# Editing a nanobody against L-2-amino-thiazoline-4-carboxylic acid hydrolase

The target was L-2-amino-thiazoline-4-carboxylic acid hydrolase from the Terrabacteria group.

Target sequence: MKRSYIEESFDEMAREASADRADALVRKMQERLSVLRRENADASKERMRHLESQILPSIAAYETLQDVMPKEEAFLAIHACVESNAWKKRKGFERLMHVPGMYRLMPWVFAKGTRASFNEAAGFEADEIQIGDGVWRIDMAKCPYYDVCGAYGCPELCGCFCDSDDICYADLHPKLIWHRTKTLGRGDDCCDFSLRIEGR

Starting nanobody, numbered sequentially along the chain: QVQLQESGGGLVQAGGSLRLSCAASERIDSIFSMGWYRQAPGKEREFVATIILDISTVYADSVKGRFTISRDNAKNTVYLQMNSLKPEDTAVYYCAALEIINGKFNVYWGQGTQVTVSS

The predicted pose of the binder on its target:
């Protein structure tokens, strides 16, 4: 079973938090993650991908770090981990943008990716406001990142994932405009995602 | 790994037509798009047209209405029908494929086929 990037990073997070307790923190995080996995074992394959890759490891790590630091510091540690991963993902998009004219395909890349990975089976509810003519514009009214973090008493973690979207997608190309002004995590009625070719 | 082979280039008079073909070496279940780019002497490679599998087509403004991209899934082949050709369409035309696997992007290029439009 492949470990998430959060699990892989947790050894370092634990050592930075408390060298004396690092091994115990790692064991506690793994035990908590096992419980969270069992509690969500009935999730669809699509939902489980989001739970296993980011949501559940983030919750387990966030809770465990609070044994040795204030909640605010634990949040910043998880936030930094998620953002570091977002910068790695961004490099792949940046390489793709060096292909002349490839930015023209990006709204369709996003449309296909959303339909494949951010669908109702995974627990998302998206309204496709405009798809085509150089535009990918959706309202995401329901999101498992928000819902599951809320169910486990840590809705603030959703912001880590919202911020990572901006890192991955903003300013990839001068003619490709990323925009989002609302998020479920801030109490808005949706996440109002937009990626459009300039002038469209 | 996807290998791409172009064919159908050649010399044509202005106002003429030409049909390019691009055959992919394997079935393209993970291929997101196949399309055409071109490079004239002394210029950068530029986008011409792409077909996004089972979704849509995208054209550069300079070729809309004159060029048509299509595909034959049984042959793993994409076609570019070029009509009303102009001398400025003279270039080496490259087939390109975009593969997206687990969030990773792979771009594959053919070796190119020469299109020359005489005045």
């Amino acid at each position: 079973m492949k470990r998430s990037y959060i699990e892989e990073s947790f050894d370092e997070m634990a050592r930075e938090a408390s060298a004396d307790r690092a091994d115990a923190l790692v064991r506690k995080m793994q035990e908590r993650l096992s419980v969270l996995r069992r509690e969500n074992a009935d999730a669809s394959k699509e939902r489980m991908r989001h739970l296993e890759s980011q949501i559940l490891p983030s919750i387990a790590a966030y809770e465990t770090l609070q044994d040795v630091m204030p909640k605010e510091e634990a949040f910043l540690a998880i936030h930094a981990c998620v953002e570091s991963n977002a910068w790695k993902k961004r490099k792949g998009f940046e390489r793709l943008m060096h292909v002349p004219g490839m930015y023209r395909l990006m709204p369709w890349v996003f449309a296909k990716g959303t339909r494949a990975s951010f669908n109702e089976a995974a627990g998302f509810e998206a309204d496709e406001i405009q798809i085509g003519d150089g535009v990918w514009r959706i309202d995401m009214a329901k999101c498992p990142y928000y819902d599951v973090c809320g169910a486990y008493g840590c809705p603030e973690l959703c912001g880590c994932f919202c911020d990572s979207d901006d890192i991955c997608y903003a300013d990839l190309h001068p003619k490709l405009i990323w925009h989002r002004t609302k998020t479920l995590g801030r109490g808005d009625d949706c996440c109002d995602f937009s990626l459009r070719i300039e002038g469209r | 790994q996807v290998q791409l082979q172009e064919s159908g280039g050649g010399l044509v008079q202005a106002g003429g037509s030409l049909r390019l073909s691009c055959a992919a070496s394997e079935r393209i279940d993970s291929i997101f798009s196949m399309g055409w780019y071109r490079q004239a002497p002394g210029k950068e490679r530029e986008f011409v047209a792409t077909i996004i599998l089972d979704i849509s087509t995208v054209y550069a403004d300079s070729v809309k209405g004159r060029f048509t991209i299509s595909r034959d899934n049984a042959k793993n082949t994409v076609y570019l029908q070029m009509n009303s050709l102009k001398p400025e369409d003279t270039a080496v035309y490259y087939c390109a494929a975009l593969e997206i696997i687990n969030g990773k992007f792979n771009v594959y290029w053919g070796q190119g086929t020469q299109v020359t439009v005489s005045s």

Every structure and outcome described here came from computation rather than experimental measurement.

## F105W

The first mutant, F105W in the binder's CDR3, scored far below the starting design, which served as the baseline. F105 had rested against target residues F93, L96 and V109, a hydrophobic patch on helices. With tryptophan there, the complex could not be modelled reliably, perhaps because the larger double ring did not fit. F105 stayed.

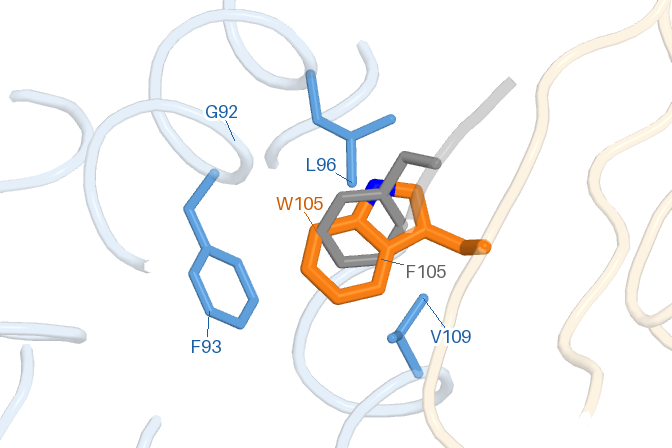
F105W beside target G92, F93, L96 and V109, with the old side chain in gray, the new one in orange and the target's residues in blue. Here and below, any dashes link polar atoms that lie close in one sampled model; a bond that most other predictions lack is treated as absent in the text.

## S56I

S56I, in CDR2, also scored far below the baseline. The small serine had lain against the target's W108, whereas the isoleucine mutant had no dependable binding position. A hydrophobic group can suit a tryptophan neighbour, but isoleucine branches right next to the backbone and may have been awkward in this loop.

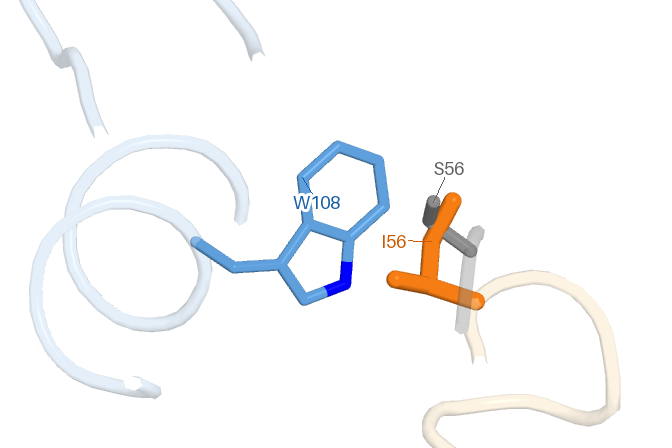
S56I shown with the target's W108.

## S56N

Asparagine at the same position, S56N, scored far above the baseline. Unlike serine, it made no consistent contact with target W108 in this model, but three contacts appeared elsewhere: binder F47 with target G101, binder I52 with target L105, and binder V58 with target R104.

The benefit therefore looked indirect. Asparagine is polar and tolerates backbone shapes that isoleucine disfavors, so it may have helped CDR2 settle against the target. S56N was carried forward.

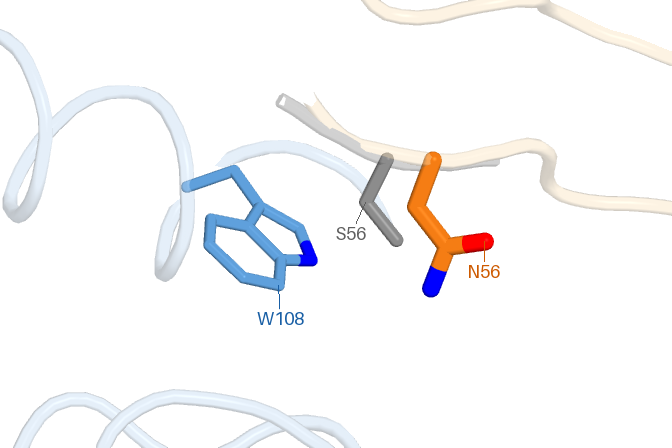
S56N alongside W108 of the target.

## I55G

Adding I55G gave a mutant that scored above the new baseline. Neither isoleucine nor glycine at this CDR2 position touched the target consistently, and two recent gains disappeared: binder F47 against target G101, and binder I52 against target L105. The contacts did not explain the improvement, although glycine's flexibility may have eased the turn of the loop. The baseline became S56N+I55G.

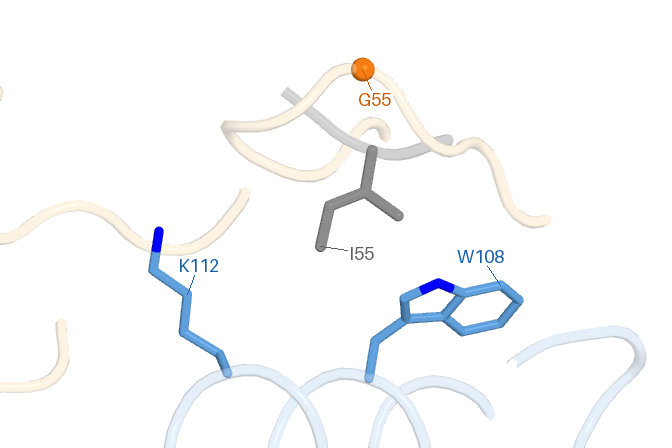
I55G with target residues W108 and K112.

## I100L

In CDR3, I100L scored far below the baseline. Both side chains only grazed the target's V109. Elsewhere, binder Y37 gained contact with target P100 and binder L98 with target M102, while binder F105 lost a contact it had by then made with target G92. Leucine and isoleucine are the same size, so moving the branch point may have shifted CDR3 unfavorably. I100 was retained.

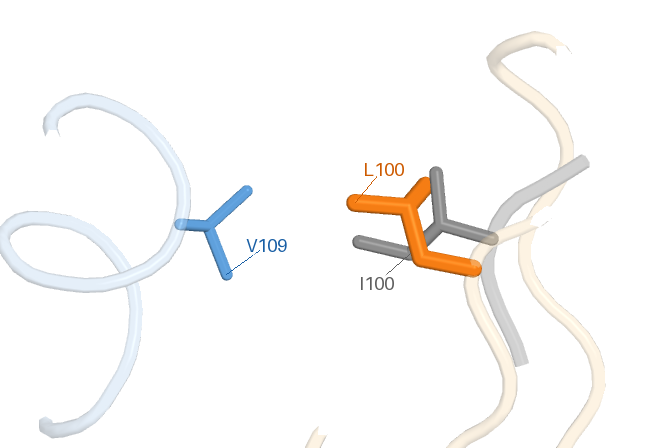
I100L next to the target's V109.

## T50M

With T50M in CDR2, the design scored above the baseline. Methionine lay against target L105, as threonine had, and its longer, flexible, nonpolar chain was plausibly a better partner for leucine. The binder's framework gained too: Y37 formed a hydrogen bond to the backbone of target P100, and F47 again met target G101. The edit was kept, making the baseline S56N+I55G+T50M.

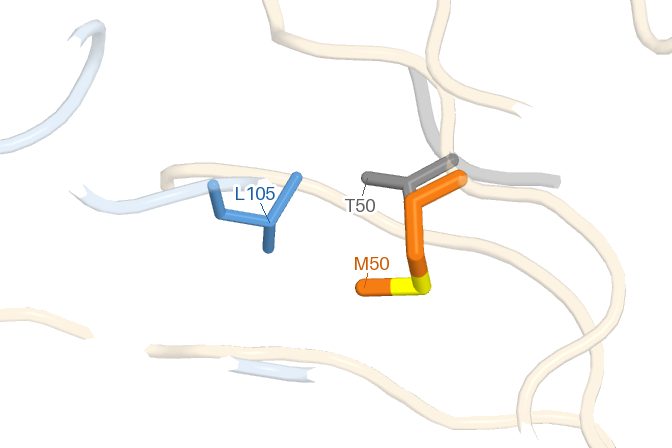
T50M and the target's L105.

## I100E

The I100E mutant scored far below that baseline. Isoleucine, by now seated against target V109, gave way to a glutamate that formed a salt bridge with target K112. Binder F105 also lost its contact with target G92, just as with I100L. The charge pair apparently could not replace isoleucine's particular shape, which may have helped position the rest of CDR3.

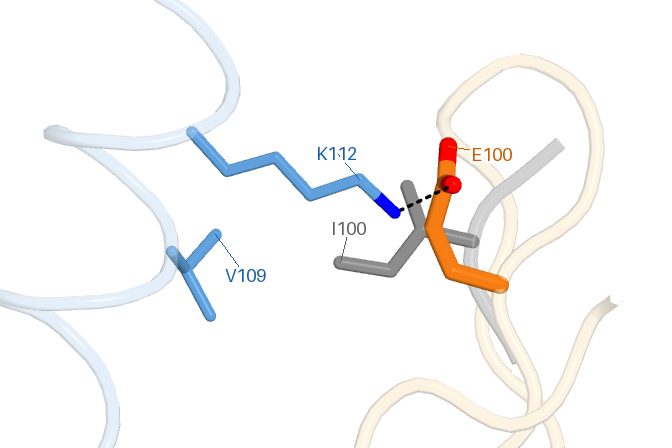
I100E with V109 and K112 of the target.

## D54S

D54S scored far below the baseline as well. This CDR2 aspartate had no lasting contact with the target, yet replacing it with serine left no trustworthy model of the complex. Direct contacts offered no explanation. The aspartate may have supported the loop's shape, or its charge may have suited a site bearing arginine and lysine.

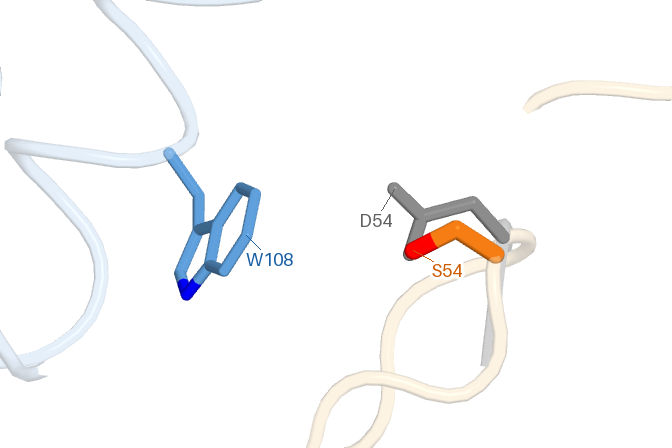
D54S laid onto the baseline's pose, with target W108 drawn.

## V58W

Putting tryptophan at CDR2 position 58, V58W, produced a mutant that scored far below the baseline. Like valine, it contacted target R104 and L105. New contacts even appeared, between binder M50 and target M102 and between binder D54 and target W108. The extra contacts did not translate into a better prediction, possibly because the bulky ring forced CDR2 into a poorer arrangement.

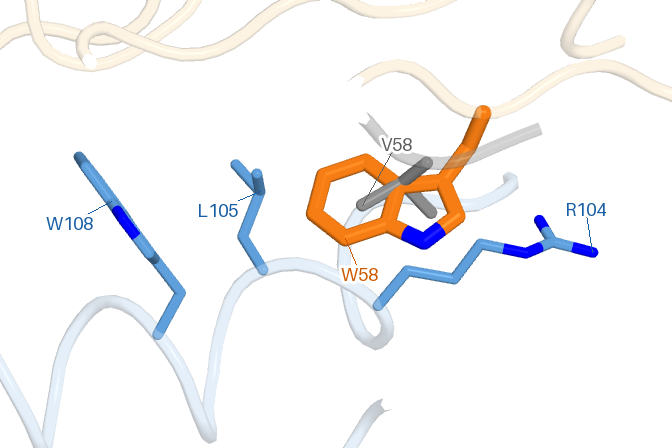
V58W among target residues R104, L105 and W108.

## L98I

L98I, in CDR3, scored far below the baseline. Leucine had lightly brushed the target's L96, M102, L105 and V109, and with isoleucine the nanobody could not be placed with confidence. Size and hydrophobicity hardly changed, which pointed to shape: branching nearer the backbone may have disturbed the fit over this patch.

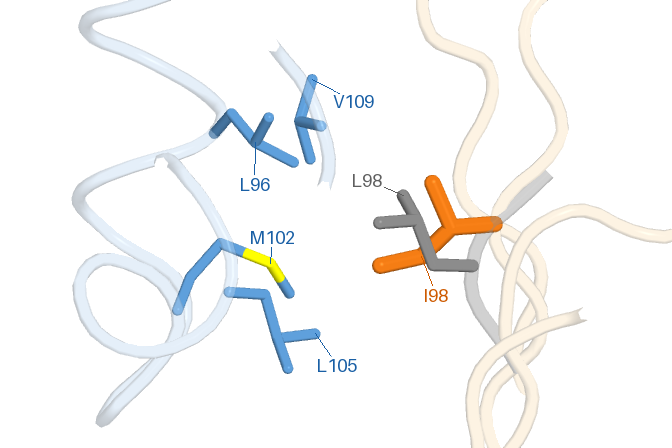
L98I with the target's L96, M102, L105 and V109.

## L98V

The smaller L98V likewise scored far below the baseline. Leucine's light contacts with the same hydrophobic patch again gave way to an uncertain complex. Valine shares isoleucine's early branch and has less reach, so both results suggested that leucine's geometry mattered even where it touched only slightly. L98 stayed.

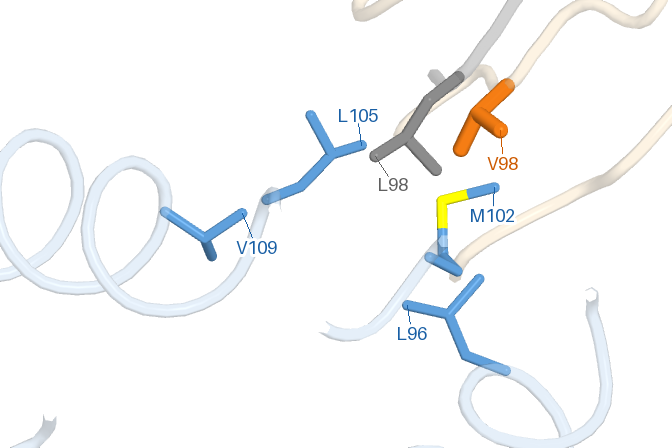
L98V shown with target residues L96, M102, L105 and V109.

## Y59N

Y59N scored about level with the baseline. Tyrosine at this CDR2 position had only skimmed the target's R104, and asparagine did the same. The aromatic ring seemed to add little to predicted binding, but removing it brought no advantage, and the edit was not kept.

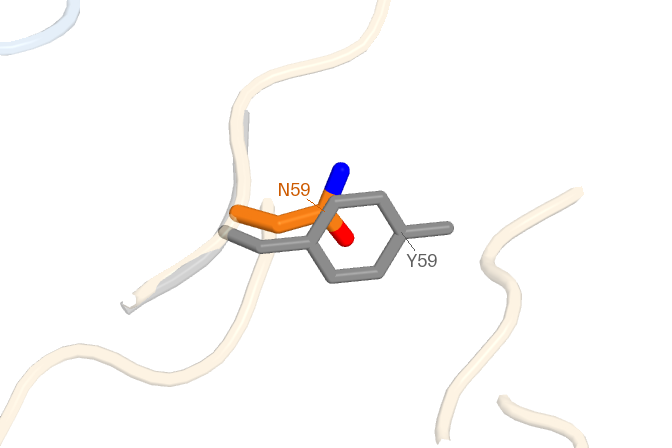
Y59N, with no target residue close enough to be drawn.

## F32V

In CDR1, F32V scored far below the baseline. Phenylalanine had spanned W108, V109 and K112 on a target helix, and the valine mutant yielded no reliable binding arrangement. A broad ring can cover aromatic and aliphatic groups together, including the carbon stem of a lysine, and valine was probably too short to do so.

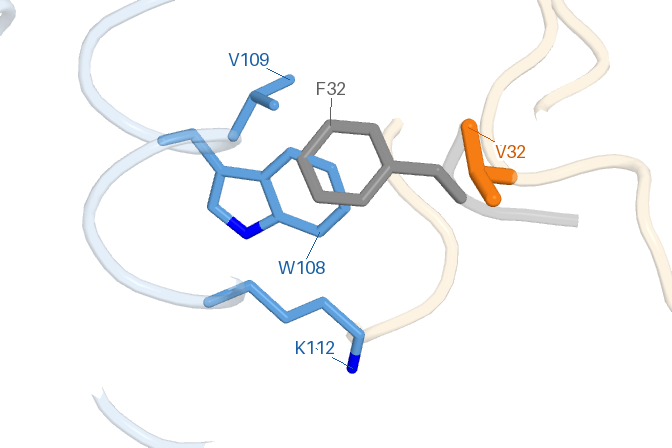
F32V beside target W108, V109 and K112.

## F32I

The somewhat larger F32I also scored far below the baseline. Of phenylalanine's target partners, isoleucine kept W108 but lost V109 and K112. CDR2 was affected too, as binder N56 lost the contact it had acquired with target W108 and binder V58 parted from target L105. Hydrophobicity alone appeared insufficient without the ring's reach, and F32 remained.

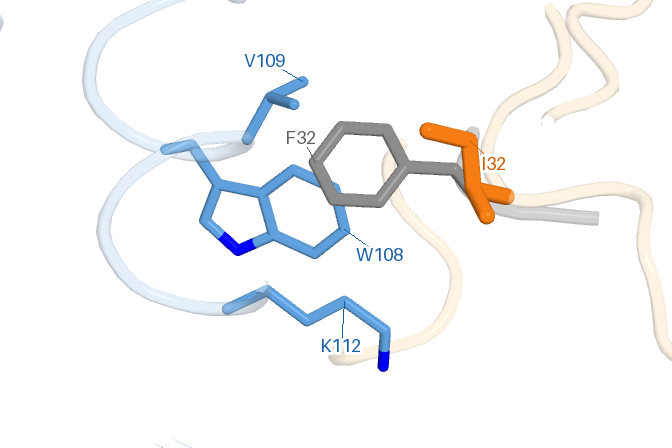
F32I with the target's W108, V109 and K112.

## Y59E

Y59E left the design scoring much the same as the baseline. Glutamate could in principle pair with the target's R104, but like tyrosine it made only glancing contact. It was probably too peripheral for the opposite charges to help, and the baseline was unchanged.

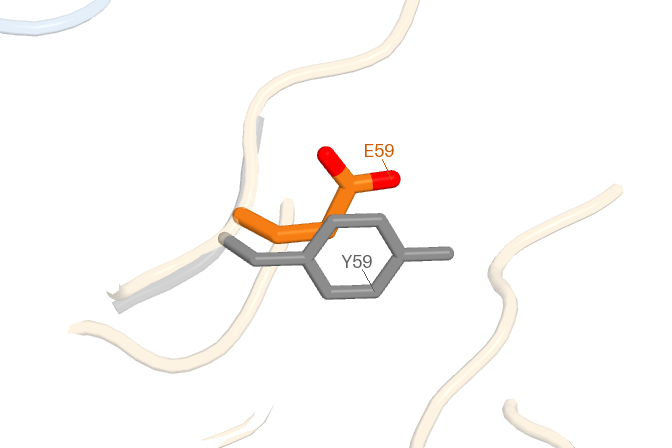
Y59E, without any target residue near enough to show.

## Y59A

Trimming the side chain to a methyl group, Y59A, again scored on a par with the baseline. Alanine retained the same marginal contact with target R104. With amide, acidic and small replacements all tolerated, this side chain seemed to matter little at the interface. Tyrosine was left in place.

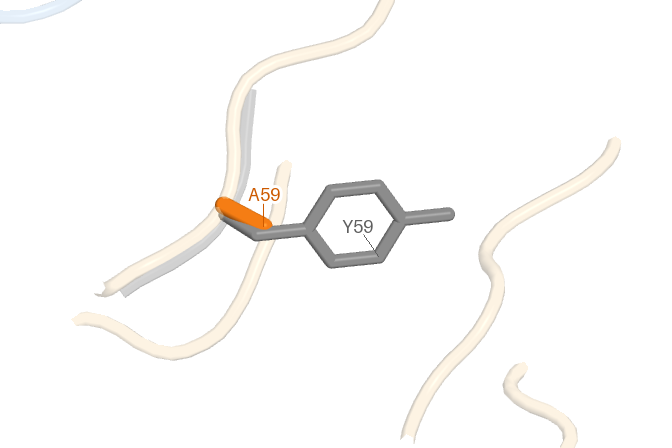
Y59A, with no target residue within drawing range.

## F105Y

F105Y scored far below the baseline. Phenylalanine had nestled against target G92, F93, L96 and V109, and adding a single hydroxyl left the complex without a convincing model. Burying a polar group among hydrophobic residues is costly. Together with F105W, the result suggested a patch with little tolerance for extra bulk or polarity.

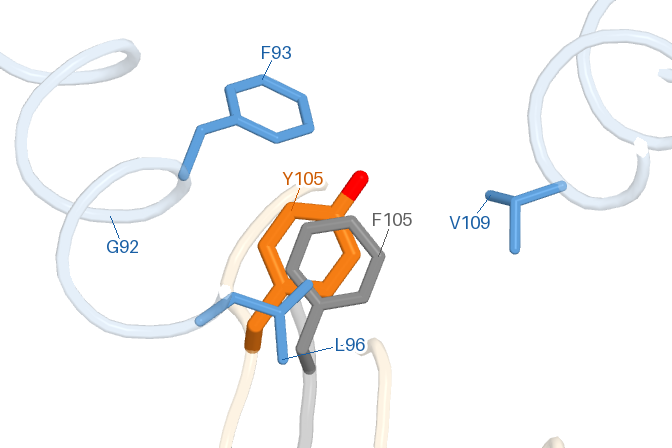
F105Y with target residues G92, F93, L96 and V109.

## The final design: T50M+I55G+S56N

The best design overall was T50M+I55G+S56N, with all three edits in CDR2. It scored far above the start, and its interface was predicted with confidence.

Final sequence: QVQLQESGGGLVQAGGSLRLSCAASERIDSIFSMGWYRQAPGKEREFVAMIILDGNTVYADSVKGRFTISRDNAKNTVYLQMNSLKPEDTAVYYCAALEIINGKFNVYWGQGTQVTVSS

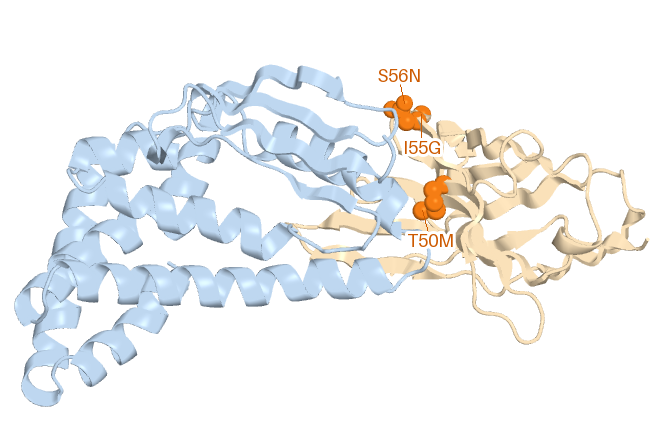
The whole final complex, with the target in pale blue, the binder in pale orange and the side chains changed by T50M+I55G+S56N as orange spheres.

## What this target wants from a binder

The predictions favored closely fitted hydrophobic side chains over the target's helices. On the binder, that meant phenylalanine at 32 for target W108, V109 and K112, and phenylalanine at 105 for target G92, F93, L96 and V109. CDR3 also did best with leucine at 98 and isoleucine at 100, and the two shapes were not interchangeable. Binder framework residues Y37, F47 and W109 covered the target's V99 to G101 loop, though no edit tested them.

In CDR2, the predictions favored methionine at 50 against target L105, glycine at 55, and asparagine at 56 beside target W108, while retaining aspartate at 54 and a compact valine at 58. Position 59 accepted every replacement tried without benefiting from any.

The computed results argued against smaller aliphatic residues at 32, extra bulk at 58 or 105, serine at 54, isoleucine at 56, early branching at 98, and trading hydrophobic contact at 100 for a salt bridge. Across these mutants, the shape of a side chain seemed a better guide to predicted binding than the addition of contacts.